Side-chain replacements in a nanobody against glucose 1-dehydrogenase

Target, glucose 1-dehydrogenase: MKRLVTVVTGGSRGIGAATCLRLAADGHDVVVGYLGDARAAEDVAEAVRRTGARSVCVQGDTSVEADVERLFAAAERQLGPVTGLVNNAGVTGPFGRLADADPADLRRVVEVNLLGTLLCSRRAAQVMAARGNGVIVNVSSSAAALGSPGDHVHYAATKAAVDTLTLGLAQELGPDGIRVNAVAPGVIDTEIHARTGDPDRPRRPAASIPLRRPGQPEEIAAAIAWLMSPEASYATGTVMRVSGGR

Starting nanobody, numbered sequentially along the chain: QVQLVESGGGLVQAGGSLRLSCAVSGRTIRQFTVGWFRQAPGKEREFVATIIARDGSTLYADSVKGRFTISRDTAKNMVFLQMNSLKIEDTALYYCAVDVNNYEGGFTGPLEYDYWGQGTQVTVSS

Predicted structure:
Amino acid sequence: MKRLVTVVTGGSRGIGAATCLRLAADGHDVVVGYLGDARAAEDVAEAVRRTGARSVCVQGDTSVEADVERLFAAAERQLGPVTGLVNNAGVTGPFGRLADADPADLRRVVEVNLLGTLLCSRRAAQVMAARGNGVIVNVSSSAAALGSPGDHVHYAATKAAVDTLTLGLAQELGPDGIRVNAVAPGVIDTEIHARTGDPDRPRRPAASIPLRRPGQPEEIAAAIAWLMSPEASYATGTVMRVSGGR
Amino acid sequence: QVQLVESGGGLVQAGGSLRLSCAVSGRTIRQFTVGWFRQAPGKEREFVATIIARDGSTLYADSVKGRFTISRDTAKNMVFLQMNSLKIEDTALYYCAVDVNNYEGGFTGPLEYDYWGQGTQVTVSS
Repeated sequence: MKRLVTVVTGGSRGIGAATCLRLAADGHDVVVGYLGDARAAEDVAEAVRRTGARSVCVQGDTSVEADVERLFAAAERQLGPVTGLVNNAGVTGPFGRLADADPADLRRVVEVNLLGTLLCSRRAAQVMAARGNGVIVNVSSSAAALGSPGDHVHYAATKAAVDTLTLGLAQELGPDGIRVNAVAPGVIDTEIHARTGDPDRPRRPAASIPLRRPGQPEEIAAAIAWLMSPEASYATGTVMRVSGGR
Repeated sequence: QVQLVESGGGLVQAGGSLRLSCAVSGRTIRQFTVGWFRQAPGKEREFVATIIARDGSTLYADSVKGRFTISRDTAKNMVFLQMNSLKIEDTALYYCAVDVNNYEGGFTGPLEYDYWGQGTQVTVSS
């Protein structure tokens, strides 16, 4: 009996947490990769287990090769051979203009968003190629196409690199039976809310989004789950924009 | 190279108020998320509140919602925690911390924060 075992990086909150739960409902056992919030990660794993799926949490920094090695070793020891990877861990880095950013902070953004994606994908490709099947979904951003001027152009650049990585890796791994795609979310309503008791505090304007609202993490998780599923059997190398039209 | 200095702690009766301050140097809080954490005797460090760099959005632990307010003064590079309706269980050492990565989706874990202050003691008496 072949079990679906999926590693989700950045799995403790937001899109990552919603993805863990959606994949569990779709019959995956799930590794919740996380860096800093063990309680949040364990809450996700417990919710996954309530669906009847197996789950483990693994702490690590995906930009560190030893941590990635430990992540995949734990997945295989506790759940079985890895069949899927969702690269969701990411940072925006310093908010503001590029000229105001400390170079060390820029280096870190590249390390997490690009090197971390490379290291996890490299390890997944090794395991999946040995078995002749697998699915990788990268969480990119609509910022990759839009540039994010004034906010975080460095972040946008790393997500554009992830988009190119997605295409190249899909072409390289297709003969090995491995599909590689990305989702590019727009503005997503995560757990962040203003809780000051001021109901008139301005929220981010939805007027620039054609669907007139931010997306929910579950809406992105649905797209990821479809790309992970057999229904997407001919989809590889695509970057699916899920942005409300933005 | 980032330093954080908390102040404003002290002894207060239950139902009272305190305002904690956190002075940050070495990085501008306009660019980075800042959070407050606390550690009660014999317990692990726990999340209290955070204010997000991008738009000043805030997040609170359930145990303090409606009673605590996080705010910032980016011109002075300071973050504040207004604590109202204090309870005996709020007694703890309070730390501020800055996340120089701005991790997507996660602001409540202590390991997501890179630089920490020394803490300021809050003691709530009956």

All structures and binding effects here are computational predictions, not experimental measurements.

1. Asp55→Trp replaces a CDR2 residue that forms a salt bridge with target Arg204 and hydrogen-bonds through its backbone to target Arg201. The model predicts a stronger interface, and this variant becomes the running best. The pose shifts: Trp55 and binder Ile52 pack against target Phe95, while binder Leu59 reaches target Ile192. Burying these nonpolar surfaces probably outweighs the lost polar bonds.

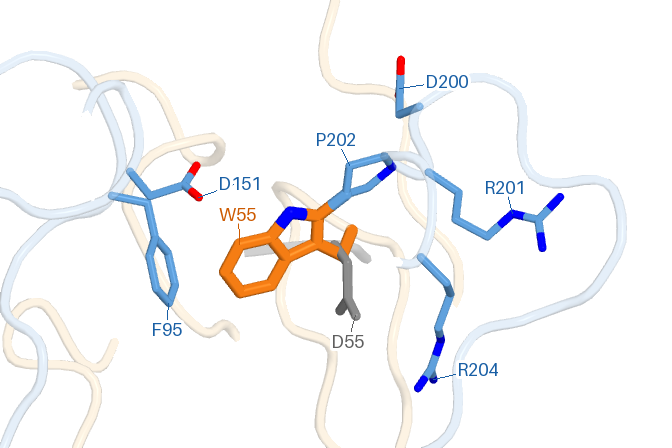
Asp55→Trp near target Phe95, Arg201 and Arg204, with the old side chain gray, the new one orange and target residues blue. Only one of the repeated predictions is pictured each time, with dashes for its possible hydrogen bonds; a bond that most other predictions lack is treated as absent in the text.

2. Arg54→Gln alters a CDR2 residue that rests on target Phe95, hydrogen-bonds to the Gly150 backbone and pairs with Asp151. After the replacement, the binder is predicted to bind more loosely, so Arg54 stays. Glutamine keeps only the Phe95 contact, suggesting that arginine's charge and reach matter here.

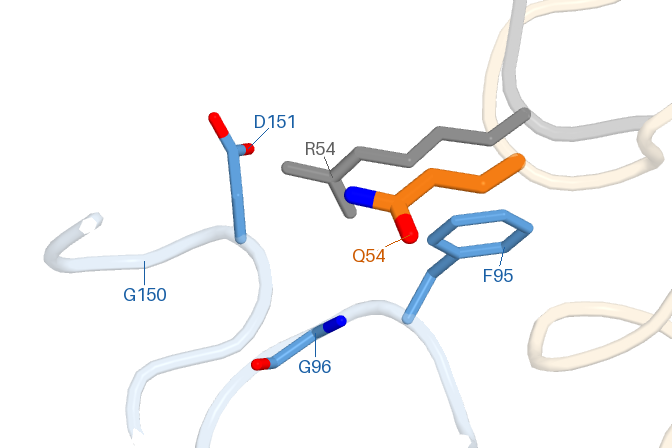
Arg54→Gln beside target Phe95, Gly150 and Asp151.

3. Phe32→Asn changes a CDR1 residue that grazes target Pro94, Phe95 and Asp105. In predicted binding, the variant underperforms the running best and is dropped. Asn32 makes no lasting target contact, and binder Arg27 stops packing against target Asp102. The ring may support CDR1's shape more than its light contacts suggest.

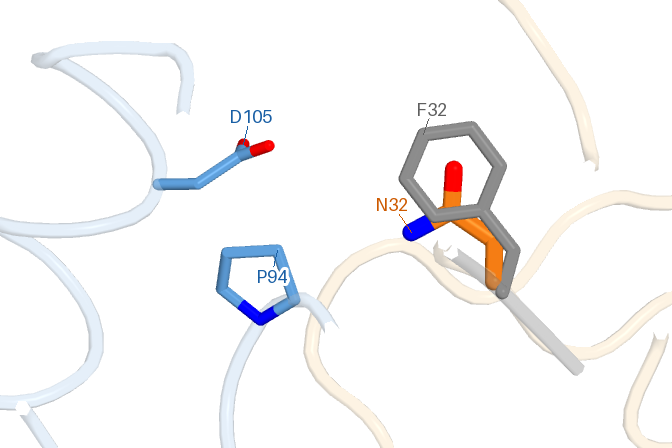
Phe32→Asn near target Pro94 and Asp105.

4. Arg27→Lys exchanges a CDR1 residue that packs against target Asp102 and forms salt bridges with it and target Asp105. The model predicts an interface about as strong as before, and Arg27 is retained. Lysine loses the packing but preserves the salt bridges, so positive charge appears to be the main requirement.

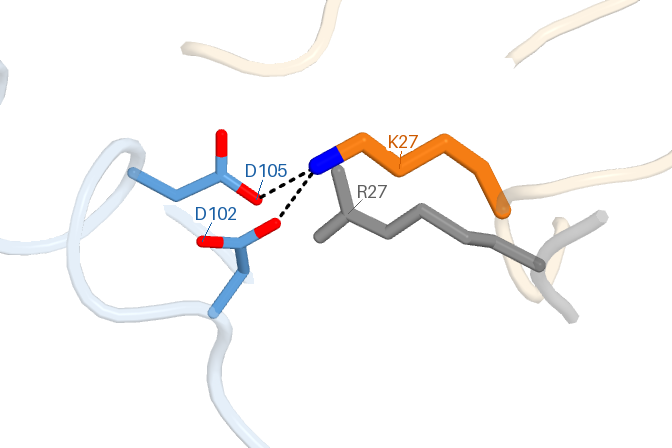
Arg27→Lys facing target Asp102 and Asp105.

5. Ala53→Val in CDR2 accompanies Asn101→Leu and Thr108→Gly in CDR3. Ala53 brushes target Asp200, Asn101 packs on target Val91 and pairs backbones with Gly93, and Thr108 lies against target Arg13 while hydrogen-bonding to Asp37. With these replacements, the binder is predicted to bind more tightly, and all three are carried forward. Leu101 keeps the asparagine's contacts and adds packing on target Arg108, whereas Val53 has no stable contact and Gly108 touches only lightly. Leucine plausibly suits the nonpolar surface of Val91 and the arginine's stem, but no single replacement can be credited.

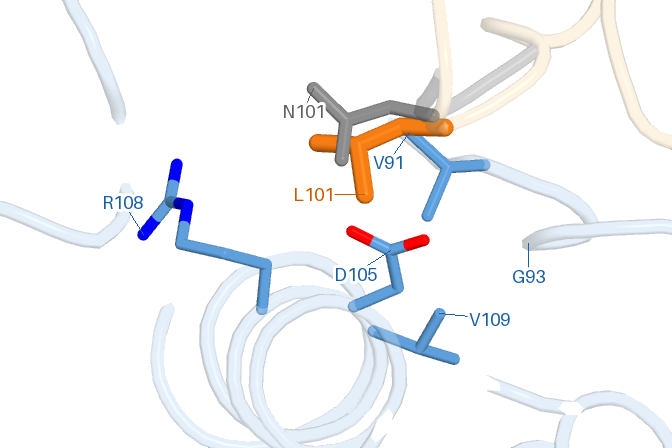
Asn101→Leu among target Val91, Gly93, Asp105 and Arg108.

6. Ser57→Leu enlarges a CDR2 residue lightly touching target Ile192, His193, Pro202 and Arg204. The variant's modelled binding falls below the running best, and serine remains. Leucine packs against target Ile192, His193 and Arg201, while binder Leu111 loses its packing on target Leu35. The contacts offer no clear explanation, but added packing evidently need not help.

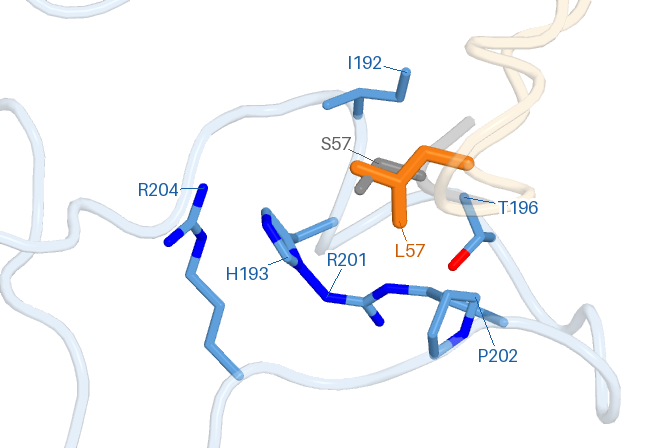
Ser57→Leu near target Ile192, His193 and Arg201.

7. Leu111→Gly removes a CDR3 side chain that lies against target Leu35 and Gly36. The model predicts essentially unchanged binding, and the running best keeps leucine. Gly111 makes a backbone hydrogen bond with target Gly36, binder Gly109 makes one to target Asp37, and binder Glu112 pairs with target Arg13. These polar gains may offset the lost packing.

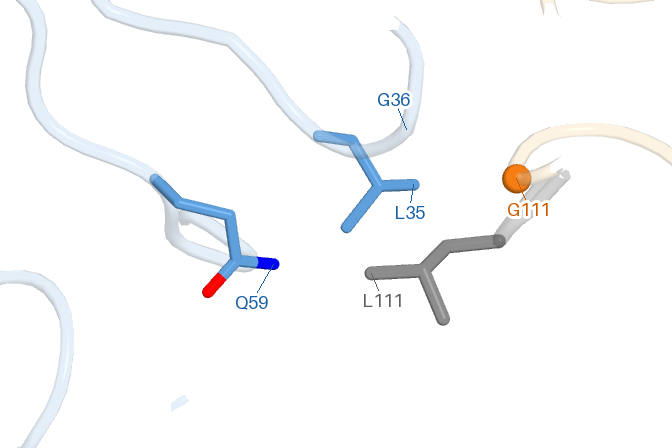
Leu111→Gly beside target Leu35 and Gly36.

8. Leu111→Ser replaces the same leucine, again in contact with target Leu35 and Gly36. The binder is now expected to bind more loosely, and the variant is set aside. Serine only skims those residues, although binder Arg72 gains a salt bridge with target Asp198. It seems to give up leucine's packing without the backbone bonding that glycine allows.

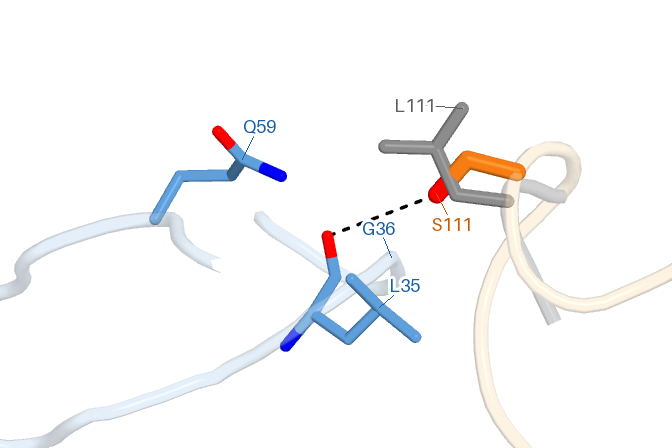
Leu111→Ser beside target Leu35 and Gly36.

9. Gly105→Asp adds a side chain at a CDR3 position in faint contact with target Arg13. The variant's predicted binding outperforms the running best, which it replaces. The binder's new Asp105 packs against target Gly10 and hydrogen-bonds through its backbone to Ser12. No salt bridge appears, so the benefit may come from a closer fit to this glycine-rich loop.

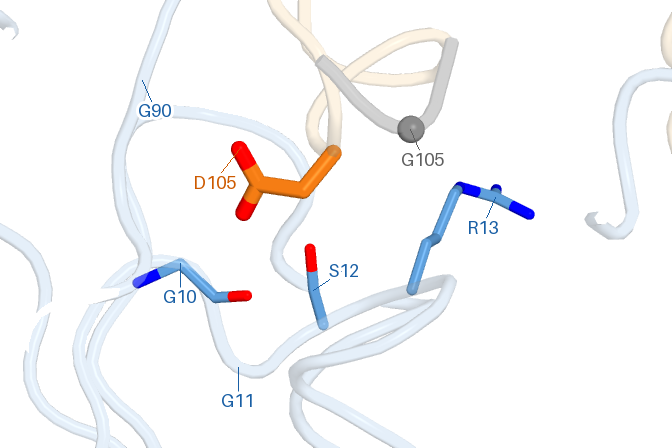
Gly105→Asp against target Gly10, Ser12 and Arg13.

10. Arg30→Leu alters a CDR1 residue at the fringe of target Phe95. The model predicts about level binding, and the replacement is not adopted. Leucine is equally peripheral, which probably explains the tolerance. Binder Tyr103 loses its hydrogen bond to target Arg108 at no evident cost.

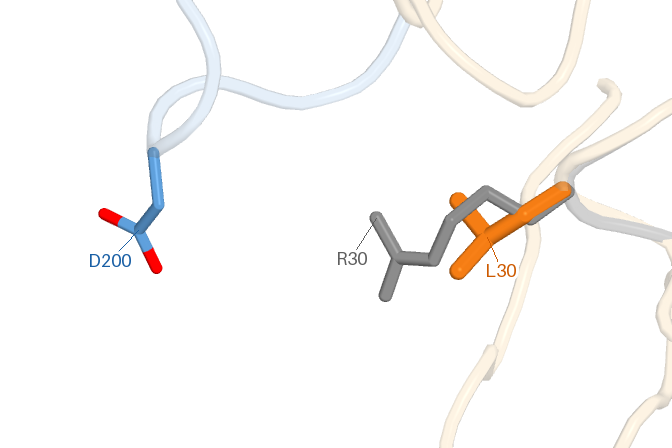
Arg30→Leu with target Asp200.

11. Leu101→Tyr, Tyr103→Gln and Gly106→Phe change CDR3 together. Leu101 packs against target Val91, Asp105 and Arg108 and pairs backbones with Thr92 and Gly93. Tyr103 rests on target Leu35 and Val91 and hydrogen-bonds to Arg108, while Gly106 grazes target Ser12 and Asp37. After these replacements, the binder is predicted to bind far more loosely, and none is kept. The pose shifts, and Tyr101 retains the packing but loses the Thr92 bond. Gln103 makes only glancing contact, Phe106 finds no stable partner, and binder Asp105 releases target Ser12. Losing the ring at 103 or adding bulk at 101 or 106 could each contribute.

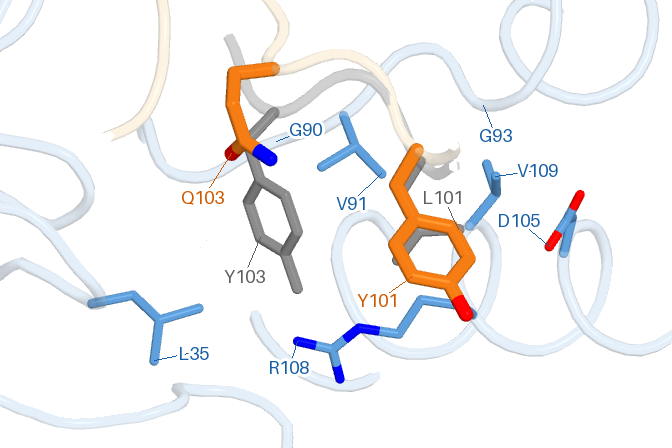
Leu101→Tyr and Tyr103→Gln near target Leu35, Val91, Gly93 and Arg108.

12. Gly109→Asn adds a side chain where CDR3 skims target Gly36 and Asp37. The variant's computed binding falls far short of the running best, so glycine stays. Asparagine packs against both residues, but binder Ser57 loses packing on target Ile192, as does binder Leu101 on target Asp105. The loop may need glycine's small size or backbone freedom to sit properly.

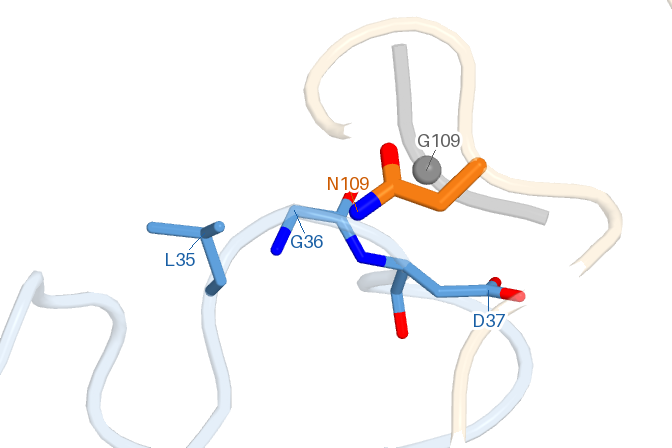
Gly109→Asn beside target Leu35, Gly36 and Asp37.

13. Arg27→Lys in CDR1 is combined with Gly56→Ser and Thr58→Arg in CDR2. Arg27 pairs with target Asp102 and Asp105, Gly56 brushes target Arg195, and Thr58 lightly touches target Glu191 and Ile192. The model predicts a weaker interface, and the set is discarded. Lys27 keeps the salt bridges, Ser56 grazes target Arg201 and Pro202, and Arg58 pairs with target Asp198, but binder Leu101 and Glu104 lose some packing. Since Lys27 alone was tolerated in an earlier background, suspicion falls on the CDR2 replacements, whose effects cannot be separated.

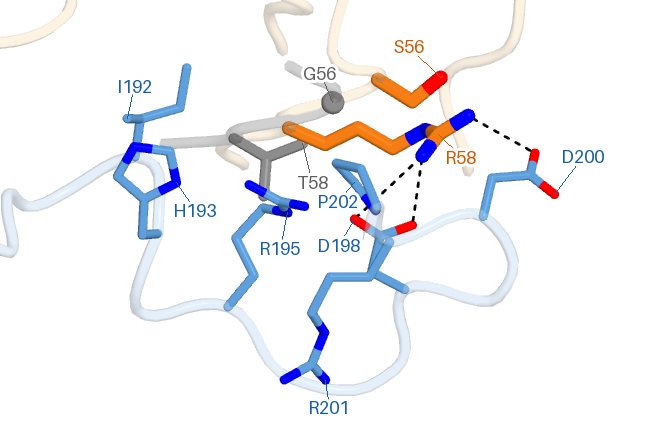
Thr58→Arg and Gly56→Ser near target Ile192, Arg195, Asp198 and Arg201.

14. Arg30→Tyr revisits the CDR1 residue bordering target Phe95. After the replacement, the binder is expected to bind about as before, and Arg30 remains. Tyrosine packs on Phe95, while binder Glu104 stops packing on target Tyr155. As with leucine, the side chain at this edge appears to matter little.

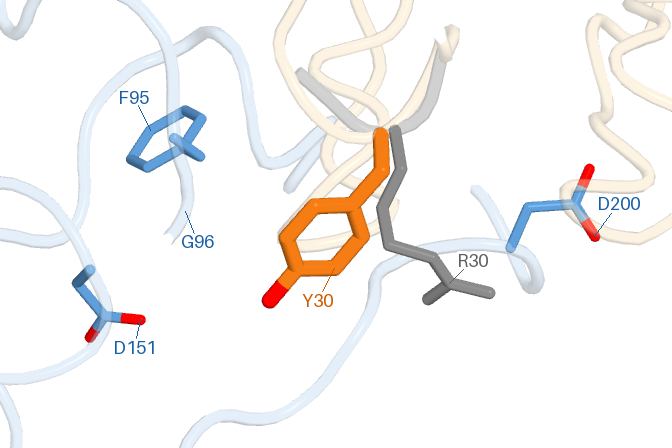
Arg30→Tyr near target Phe95, Gly96 and Asp151.

15. Pro110→Ile replaces a CDR3 residue in marginal contact with target Gly36. The variant's predicted binding parallels the running best, which keeps proline. Isoleucine touches Gly36 just as lightly, suggesting that the proline ring is dispensable.

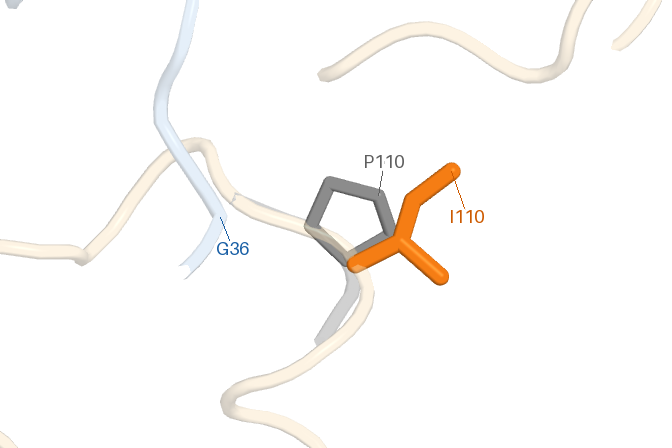
Pro110→Ile beside target Gly36.

16. Gly106→Leu changes only the CDR3 glycine that grazes target Ser12 and Asp37. The model predicts a much weaker interface, and the variant is dropped. Leucine merely brushes target Arg13, while binder Ile52 and Leu101 lose packing on target Ile192 and Asp105, respectively. Together with the Phe106 variant, this suggests that bulk here disturbs how the loop is seated.

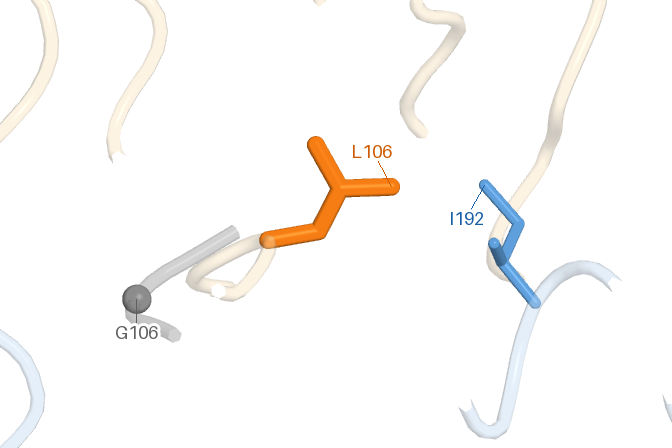
Gly106→Leu with target Ile192, the old binder laid onto the new pose.

The best design overall is variant 9, carrying Ala53→Val, Asp55→Trp, Asn101→Leu, Gly105→Asp and Thr108→Gly. It is predicted to bind far better than the starting nanobody, with a confidently modelled interface.

Final sequence: QVQLVESGGGLVQAGGSLRLSCAVSGRTIRQFTVGWFRQAPGKEREFVATIIVRWGSTLYADSVKGRFTISRDTAKNMVFLQMNSLKIEDTALYYCAVDVLNYEDGFGGPLEYDYWGQGTQVTVSS

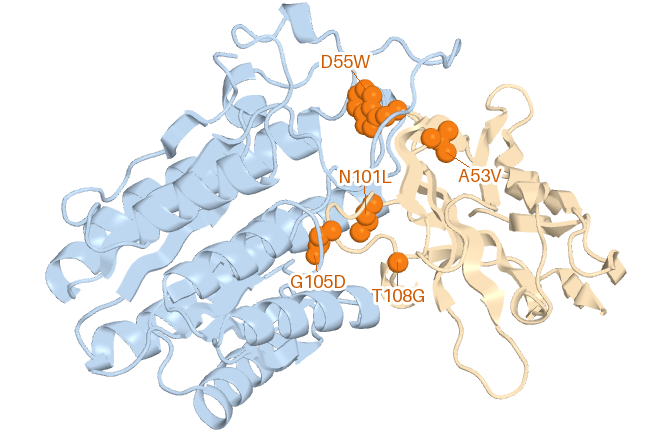
The final complex, with the target pale blue, the binder pale orange and side chains that differ from the start as orange spheres.

Against this target, the predictions favor a CDR3 that pairs its backbone with target Gly90, Thr92 and Gly93. Binder Leu101 and Tyr103 cover target Val91, Glu104 hydrogen-bonds to target Tyr155, and a short aspartate at binder position 105 fits against target Gly10 and Ser12. In CDR2, they favor nonpolar packing on target Phe95 by Ile52 and Trp55, with Arg54 reaching target Asp151. CDR1 is best served by phenylalanine at 32 and a positive charge at 27 facing target Asp102 and Asp105.

Binder positions 30 and 110 tolerate the replacements tried, and 111 accepts leucine or glycine but fares worse with serine. The predictions disfavor leucine at 57 and, most strongly, the larger residues tried in place of Gly106 and Gly109. An added local contact appears worthwhile only when the rest of the interface stays well seated.